Mutating an antibody Fv against an Erysipelotrichaceae sporulation protein

The starting design is an antibody Fv that leans almost entirely on its heavy chain to meet the target, a sporulation protein from Erysipelotrichaceae.

Target: MLSIENNKIMMEHYTELVSVTSSFVSVRFKDYKLHVSGKDLKILALEATEIYMAGKLESIEFVYEK

Starting design: VH: QVQLVQSGAEVKKPGSSVKVSCKASGGTFRRYIISWVRQAPGQGLEWMGWILPVFDYTNYAQKFQGRVIITADESSNTAYMELNSLKSEDTAVYYCAKILTVPSYGEGFYLHYNLDIWGQGTMVTVSS VL: DIVLTQTPLSLPVSLGDQASISCRSSQSLLYGGSSNSLHWYLQKPGQSPKLLIYKASDRFSGVPDRFSGSGSGTDFTLKISRVEAEDLGVYFCSQNDEDYKITFGAGTKLELK

A model of the two together, with the target as the first chain:
């Protein structure tokens, strides 16, 4: 599940945090990766199955694996 | 169960630096936010800063900005706090503590940062 | 920085007394209109601090129900219904702000009179 409200982004049921920069975050889920692009992206909490982050969101891309 | 074990006591001269270590055992270190808090003898608690190791993301108290460097080494599950340009006023017990993040929901989410697991403390004495 | 002001700074008690400790914040800690980012710790003599209460009123795991927290916005209270010997020590309130910086109150020493 992906929840976006104001400058805050919550992701639930992720399997792996692939990469994180202030402009790009890649998160793996069971069947796809989520590519988040933006400005001043930062992770505020990294739980076993949940990611809480903040930042100015510019785009979200669902990337399905072959 | 998560435990935090700190390096031993240190005696330092004014103007030098100190680097205190905090080794985590149990749990998943890369997901922990490790905070540093100090306590001068007979005084209260003073937050210095924290780090999220997976990202090397740090946040410092304004008072310590420019004098404190908080780092982490995921390969050894160890966080470090380095305090530069020591003065006698820096004589204190230095604690590391793990932040427990608790969400609450309203318009979006808000995270509450609590210190649920503390290291044993490291006495740093600054004297000439 | 958000300033937390604790009163009293020293609270002498007899075992079995009720005790009440105040923490006042320079700014509202009620974030998102839903919950307060105010937390309480106990530091027993010679020990590291331990978390007691988070989010103003939620008891941390293993904390006896004689401890209760209350308040909202800027005014918060920690109450101990019947003080026991293991409750003696220094109580600190703490907060995190919306930039996730942390501050502590100066502490309240709960001691036998």
């Amino acid at each position: 599940m992906l929840s976006i409200e104001n400058n805050k982004i919550m992701m639930e049921h992720y399997t792996e945090l692939v990469s994180v920069t202030s402009s790009f975050v890649s998160v793996r889920f069971k069947d796809y990766k989520l590519h988040v692009s933006g400005k001043d992206l930062k992770i505020l909490a990294l739980e076993a199955t949940e990611i809480y982050m903040a930042g100015k969101l510019e785009s979200i891309e669902f990337v399905y694996e072959k | 169960q998560v435990q935090l074990v700190q390096s031993g006591a240190e005696v330092k001269k004014p103007g030098s630096s100190v680097k205190v270590s905090c080794k985590a055992s149990g749990g998943t270190f890369r997901r922990y936010i490790i905070s540093w808090v100090r306590q001068a003898p007979g005084q209260g608690l003073e937050w210095m800063g924290w780090i999220l190791p997976v990202f090397d993301y740090t946040n410092y108290a304004q008072k310590f900005q420019g004098r404190v460097i908080i780092t982490a080494d995921e390969s050894s599950n160890t966080a470090y706090m380095e305090l530069n340009s020591l003065k006698s006023e820096d004589t204190a017990v230095y604690y590391c503590a793990k932040i427990l993040t608790v969400p609450s929901y309203g318009e979006g989410f808000y995270l509450h940062y609590n210190l649920d697991i503390w290291g044993q403390g490291t006495m740093v004495t600054v004297s000439s | 920085d958000i300033v937390l002001t604790q009163t009293p700074l020293s609270l002498p008690v007899s075992l079995g007394d009720q005790a009440s400790i105040s923490c006042r914040s320079s700014q509202s800690l009620l974030y998102g209109g839903s919950s307060n980012s105010l937390h309480w710790y106990l530091q027993k003599p010679g020990q590291s601090p331990k978390l007691l209460i988070y989010k103003a009123s939620d008891r941390f795991s293993g904390v006896p129900d004689r401890f209760s927290g209350s308040g909202s916005g800027t005014d918060f209270t920690l109450k101990i219904s019947r003080v026991e010997a293991e409750d003696l020590g220094v109580y600190f309130c703490s907060q995190n702000d919306e930039d996730y910086k942390i501050t502590f109150g100066a502490g309240t020493k709960l001691e036998l009179k």

Every complex here is a model, and every binding outcome is a prediction, not a measurement. Numbering is sequential along each chain; binder residues are marked heavy or light, and all others are the target's.

The Fv straddles the target strand running from Lys42 to Leu46. CDR-H2 lies against Val20, Thr21, Lys42, Ile43 and Leu46, while CDR-H3 covers Lys8 to Met10, Leu44, Ala45 and Tyr52. Heavy Arg31 rests on Leu46 to Ala48, and light Tyr100 on Leu44.

1. Were the binder to take on glutamine in place of heavy Tyr57, phenylalanine in place of heavy Tyr105 and tryptophan in place of heavy Phe109, predicted binding would improve greatly. Heavy Gln57 retains Lys42 and adds a hydrogen bond to the Ile43 backbone. Heavy Phe105 still packs against Tyr52, though without its hydrogen bond. Heavy Trp109 keeps the backbone bond to Lys8 and spans Ile9, Leu44, Tyr52 and now Met53, a largely hydrophobic patch suited to a broad ring. The three cannot be credited separately, and together they become the working design.

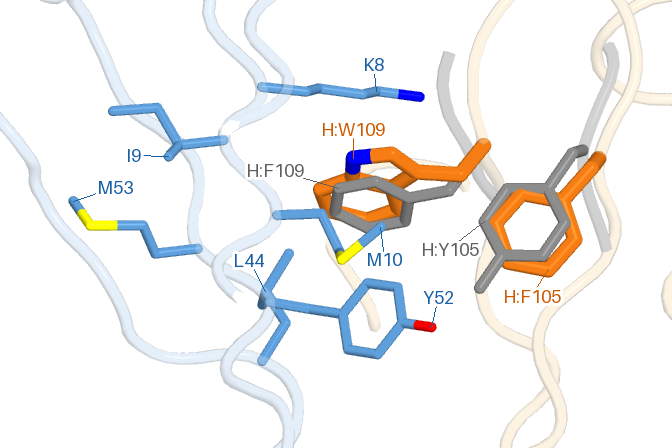
Tryptophan in place of heavy Phe109 and phenylalanine in place of heavy Tyr105 near Lys8, Leu44 and Tyr52, with old side chains gray, new ones orange and target residues blue. Only one of the repeated predictions is pictured each time, with dashes for its possible hydrogen bonds; some don't hold up in repeat predictions, and the text doesn't count them.

2. Glutamine in place of heavy Phe55, with isoleucine in place of light Ser34, pushes predicted binding upward. The ring lay along Leu17 to Val20; the amide keeps only Val20 of these but hydrogen-bonds to the backbone of Leu41 and Ile43, plausibly satisfying exposed strand edges. Light position 34 makes no lasting contact either way. Both mutations are carried forward.

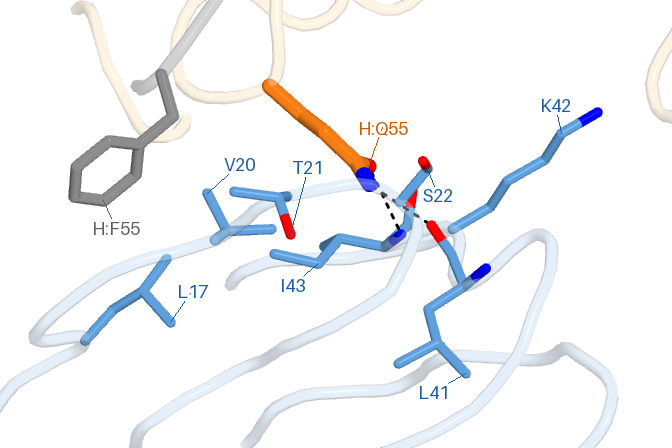
Glutamine in place of heavy Phe55, with Val20, Leu41 and Ile43.

3. The complex bearing lysine in place of heavy Thr101 and glutamate in place of heavy Trp109 is likely far looser than the working design's. The threonine touched Ala45 and hydrogen-bonded to Glu47, and the tryptophan covered the hydrophobic patch. The mutant has no reliable placement, so the cost of putting a charge on that patch is only an inference.

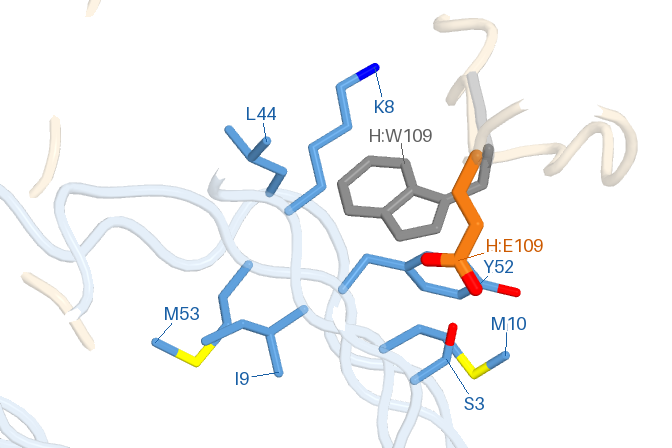
Glutamate in place of heavy Trp109, laid onto the earlier design's pose near Lys8, Leu44 and Tyr52.

4. With serine in place of heavy Thr101, arginine in place of heavy Gly108 and leucine in place of heavy Tyr110, the expected result is a loss of binding. Serine loses the Glu47 hydrogen bond and only grazes Ala45. Arginine replaces a backbone bond to Glu5 with packing, but brings positive charge near Lys8, which may repel it. Heavy position 110 stays peripheral.

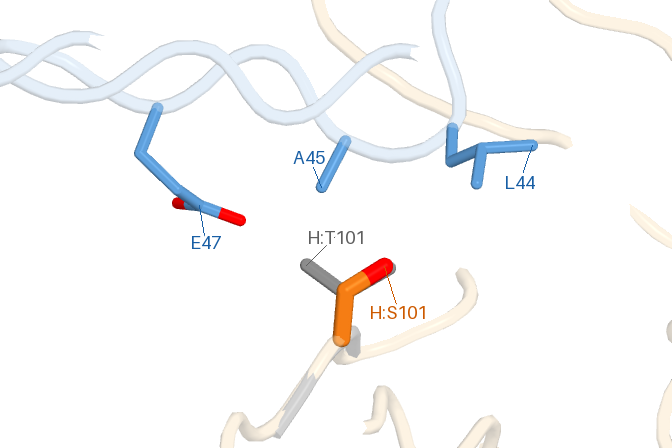
Serine in place of heavy Thr101, beside Leu44, Ala45 and Glu47.

5. Isoleucine in place of heavy Val54, with alanine in place of heavy Asn114, leaves predicted binding about where it was. The extra carbon finds the same Leu17 and Leu46, and heavy position 114 stays off the target. Neither is kept.

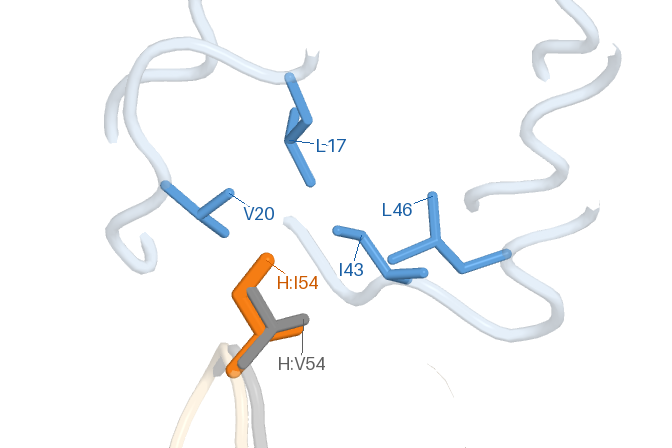
Isoleucine in place of heavy Val54, near Leu17 and Leu46.

6. A complex with phenylalanine in place of each of heavy Gln55, heavy Trp109 and light Tyr100 is likely much looser than the working design's. Heavy position 55 trades its hydrogen bonds for packing on Leu17 and Ile43, heavy position 109 loses Met53, and light position 100 still meets Leu44. Heavy Glu107 also approaches the like-charged Glu5. Two of these mutations undo parts of earlier gains, which probably contributes.

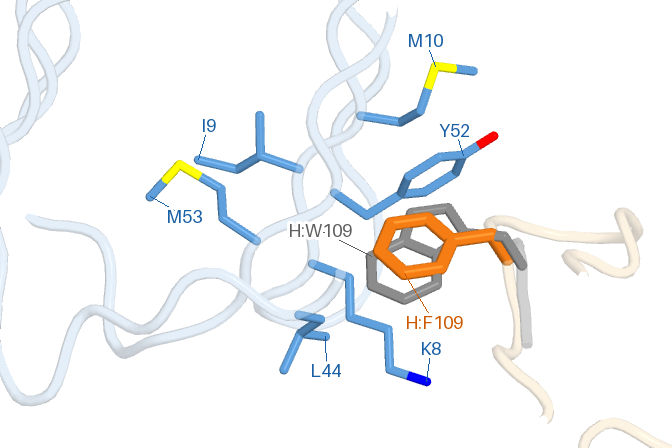
Phenylalanine in place of heavy Trp109, near Met10, Tyr52 and Met53.

7. Given isoleucine in place of heavy Trp109 and valine in place of heavy Leu111, the binder would be predicted to bind less well. Isoleucine holds Lys8 and Tyr52 but no longer reaches Ile9, Met10, Leu44 or Met53, and valine loses Ala45. Both remain hydrophobic, so lost coverage is the likely cause.

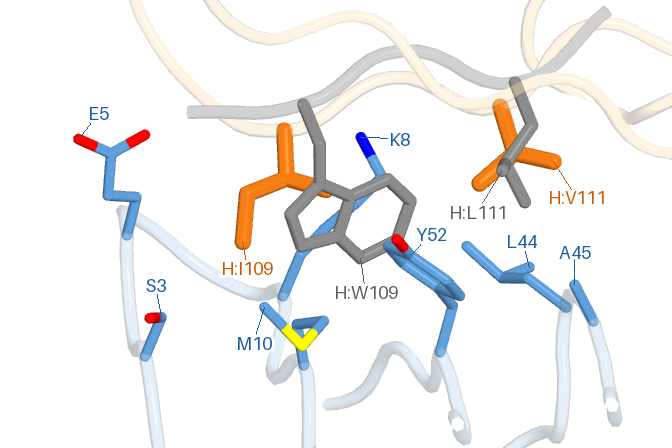
Isoleucine in place of heavy Trp109 and valine in place of heavy Leu111, around Lys8, Leu44 and Tyr52.

8. Isoleucine in place of heavy Leu111, with alanine in place of heavy Asn114, moves computed binding upward. Isoleucine keeps Ala45 and Tyr52 but gives up Leu44, and the alanine makes no steady contact. Elsewhere heavy Gln55 gains a bond to the Thr21 backbone, while contacts with Glu5, Ile9 and Leu46 fade. The contacts do not clearly explain the gain. This mutant becomes the working design.

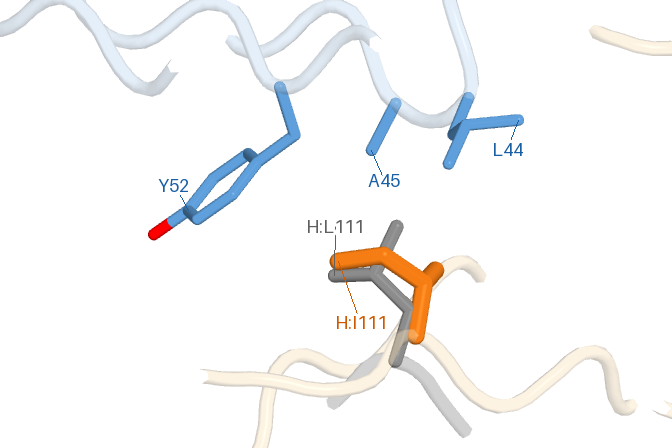
Isoleucine in place of heavy Leu111, beside Leu44, Ala45 and Tyr52.

9. The complex carrying tyrosine in place of heavy Leu52, arginine in place of heavy Tyr110 and histidine in place of light Tyr100 is predicted to be far looser. The original residues met Ile43, the fringe of Lys8 and Leu44, respectively. No dependable pose emerges, though crowding at Ile43, repulsion from Lys8 and poorer cover for Leu44 are all possible.

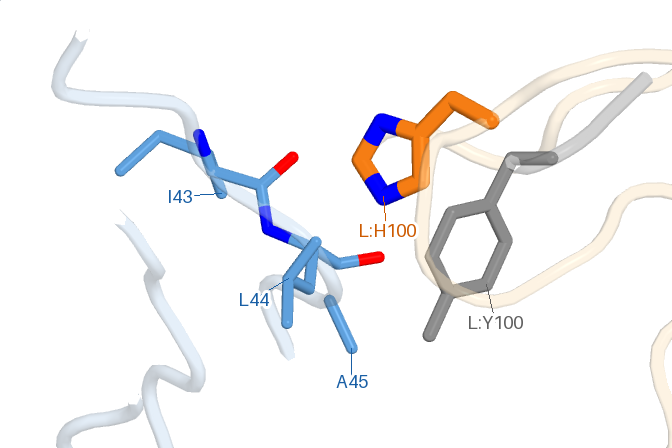
Histidine in place of light Tyr100, with Ile43, Leu44 and Ala45.

10. Were the binder to take valine in place of heavy Ile33, aspartate in place of heavy Leu52 and leucine in place of heavy Ile111, predicted binding would fall sharply. The model cannot place this mutant with confidence. Heavy Ile33 only brushed Leu44, and leucine served at heavy position 111 earlier, so suspicion falls on the carboxylate replacing a hydrophobic contact with Ile43.

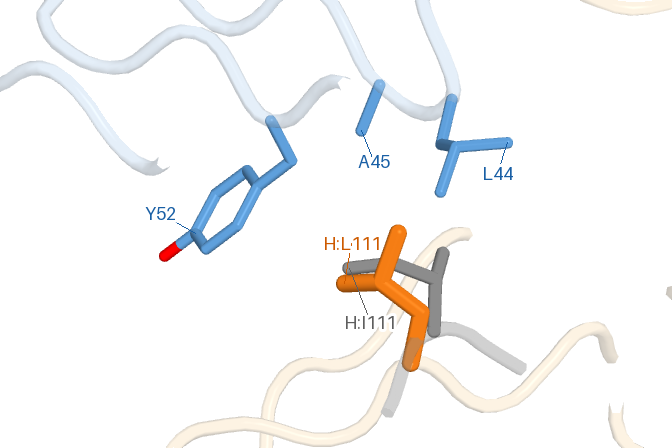
Leucine in place of heavy Ile111, near Leu44, Ala45 and Tyr52.

11. Isoleucine in place of heavy Val54, with serine in place of heavy Pro103, takes predicted binding essentially nowhere. Isoleucine adds Leu46 to its Leu17 contact, serine meets Tyr52 as proline did, and heavy Arg31 picks up a hydrogen bond to Tyr14. Both positions appear somewhat tolerant, but the working design stands.

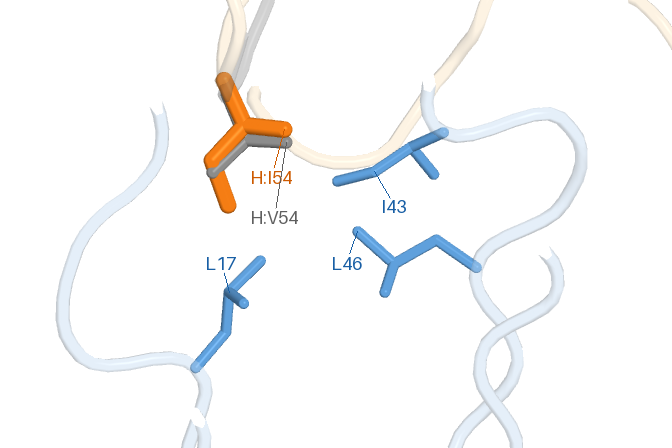
Isoleucine in place of heavy Val54, with Leu17, Ile43 and Leu46.

12. With arginine in place of heavy Gly108 and serine in place of heavy Tyr113, the complex is likely far looser. The glycine only skimmed Glu5, whereas the tyrosine hydrogen-bonded to the Leu44 backbone. The mutant's pose is uncertain, but serine is probably too short for that bond, and arginine may again sit near Lys8.

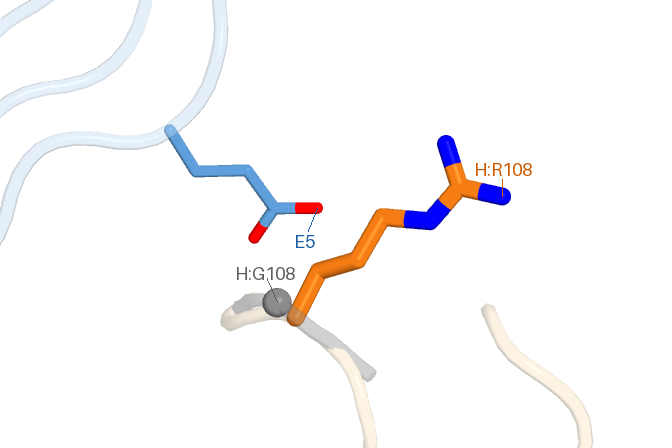
Arginine in place of heavy Gly108, beside Glu5.

13. Introducing histidine in place of heavy Ile33 and valine in place of heavy Trp109 would bring a large predicted loss. Histidine stays marginal, grazing Ile43 and Leu44. Valine preserves the backbone bond to Lys8, but its packing shrinks to Tyr52 alone. Neighboring residues pick up Met10 and Leu44, apparently without making up for the missing ring.

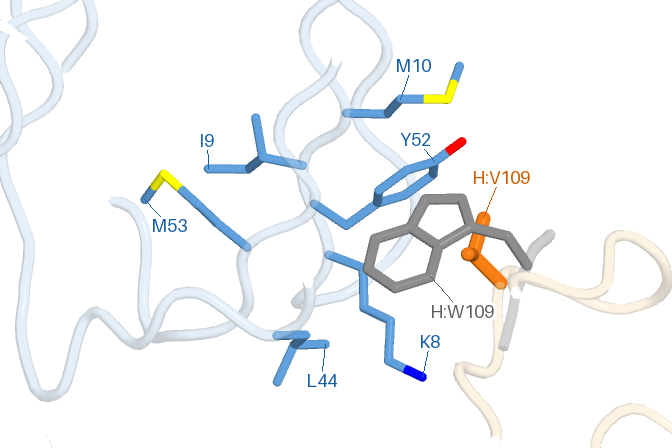
Valine in place of heavy Trp109, among Lys8, Met10, Leu44 and Tyr52.

14. Tryptophan in place of heavy Arg31, tyrosine in place of heavy Ile33 and isoleucine in place of heavy Phe105 push predicted binding downward. Tryptophan meets Leu46 as arginine did, and tyrosine gains packing and backbone hydrogen bonds along Ile43 to Ala45. Isoleucine, however, nearly loses Tyr52. That aromatic pairing may outweigh the new bonds, although the mutations are not separated.

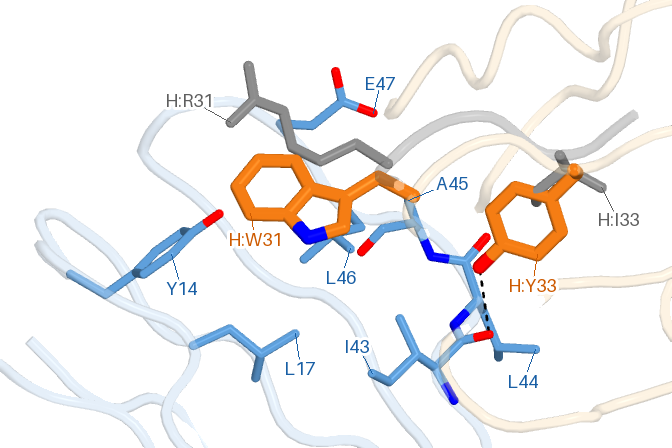
Tryptophan in place of heavy Arg31 and tyrosine in place of heavy Ile33, along Ile43 to Glu47.

15. The complex with valine in place of heavy Arg31 and tyrosine in place of both heavy Thr101 and heavy Trp109 is likely much looser than the working design's. Contacts with Leu46, Glu47 and the hydrophobic patch are disturbed at once, and no trustworthy pose remains. A ring may not fit the threonine's site, but the blame cannot be assigned.

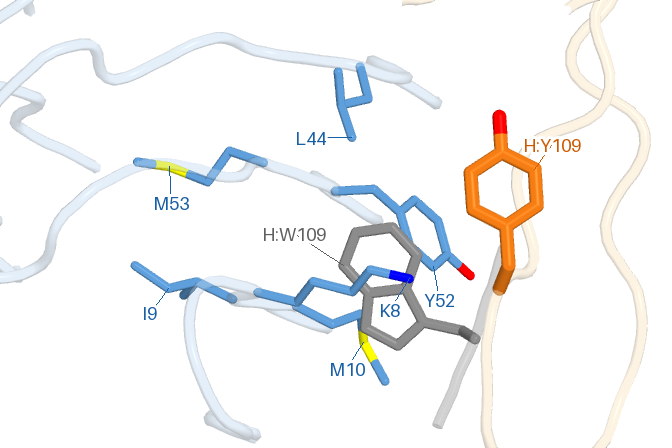
Tyrosine in place of heavy Trp109, laid onto the earlier design's pose near Lys8, Leu44 and Tyr52.

The best design overall is mutant 8, predicted to bind far better than the start, with a confidently modeled interface. It carries heavy Gln55, Gln57, Phe105, Trp109, Ile111 and Ala114, plus light Ile34.

Final design: VH: QVQLVQSGAEVKKPGSSVKVSCKASGGTFRRYIISWVRQAPGQGLEWMGWILPVQDQTNYAQKFQGRVIITADESSNTAYMELNSLKSEDTAVYYCAKILTVPSFGEGWYIHYALDIWGQGTMVTVSS VL: DIVLTQTPLSLPVSLGDQASISCRSSQSLLYGGISNSLHWYLQKPGQSPKLLIYKASDRFSGVPDRFSGSGSGTDFTLKISRVEAEDLGVYFCSQNDEDYKITFGAGTKLELK

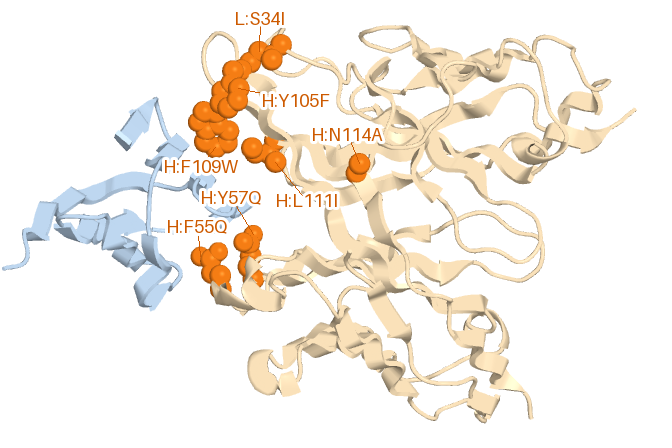
The final complex, with the target pale blue, the binder pale orange and side chains that differ from the start as orange spheres.

With the caution that every mutant combines mutations, the predictions favor broad hydrophobic cover over Met10, Leu44 and Tyr52: tryptophan at heavy 109, an aromatic ring at heavy 105 and isoleucine at heavy 111. Along the backbone from Leu41 to Leu44 they favor hydrogen-bonding partners, namely heavy Gln55, Gln57 and Tyr113. They also support keeping heavy Leu52 against Ile43, heavy Thr101 bonded to Glu47 and light Tyr100 over Leu44. They argue against shrinking heavy 109, putting charge on the hydrophobic contacts or bringing arginine close to Lys8.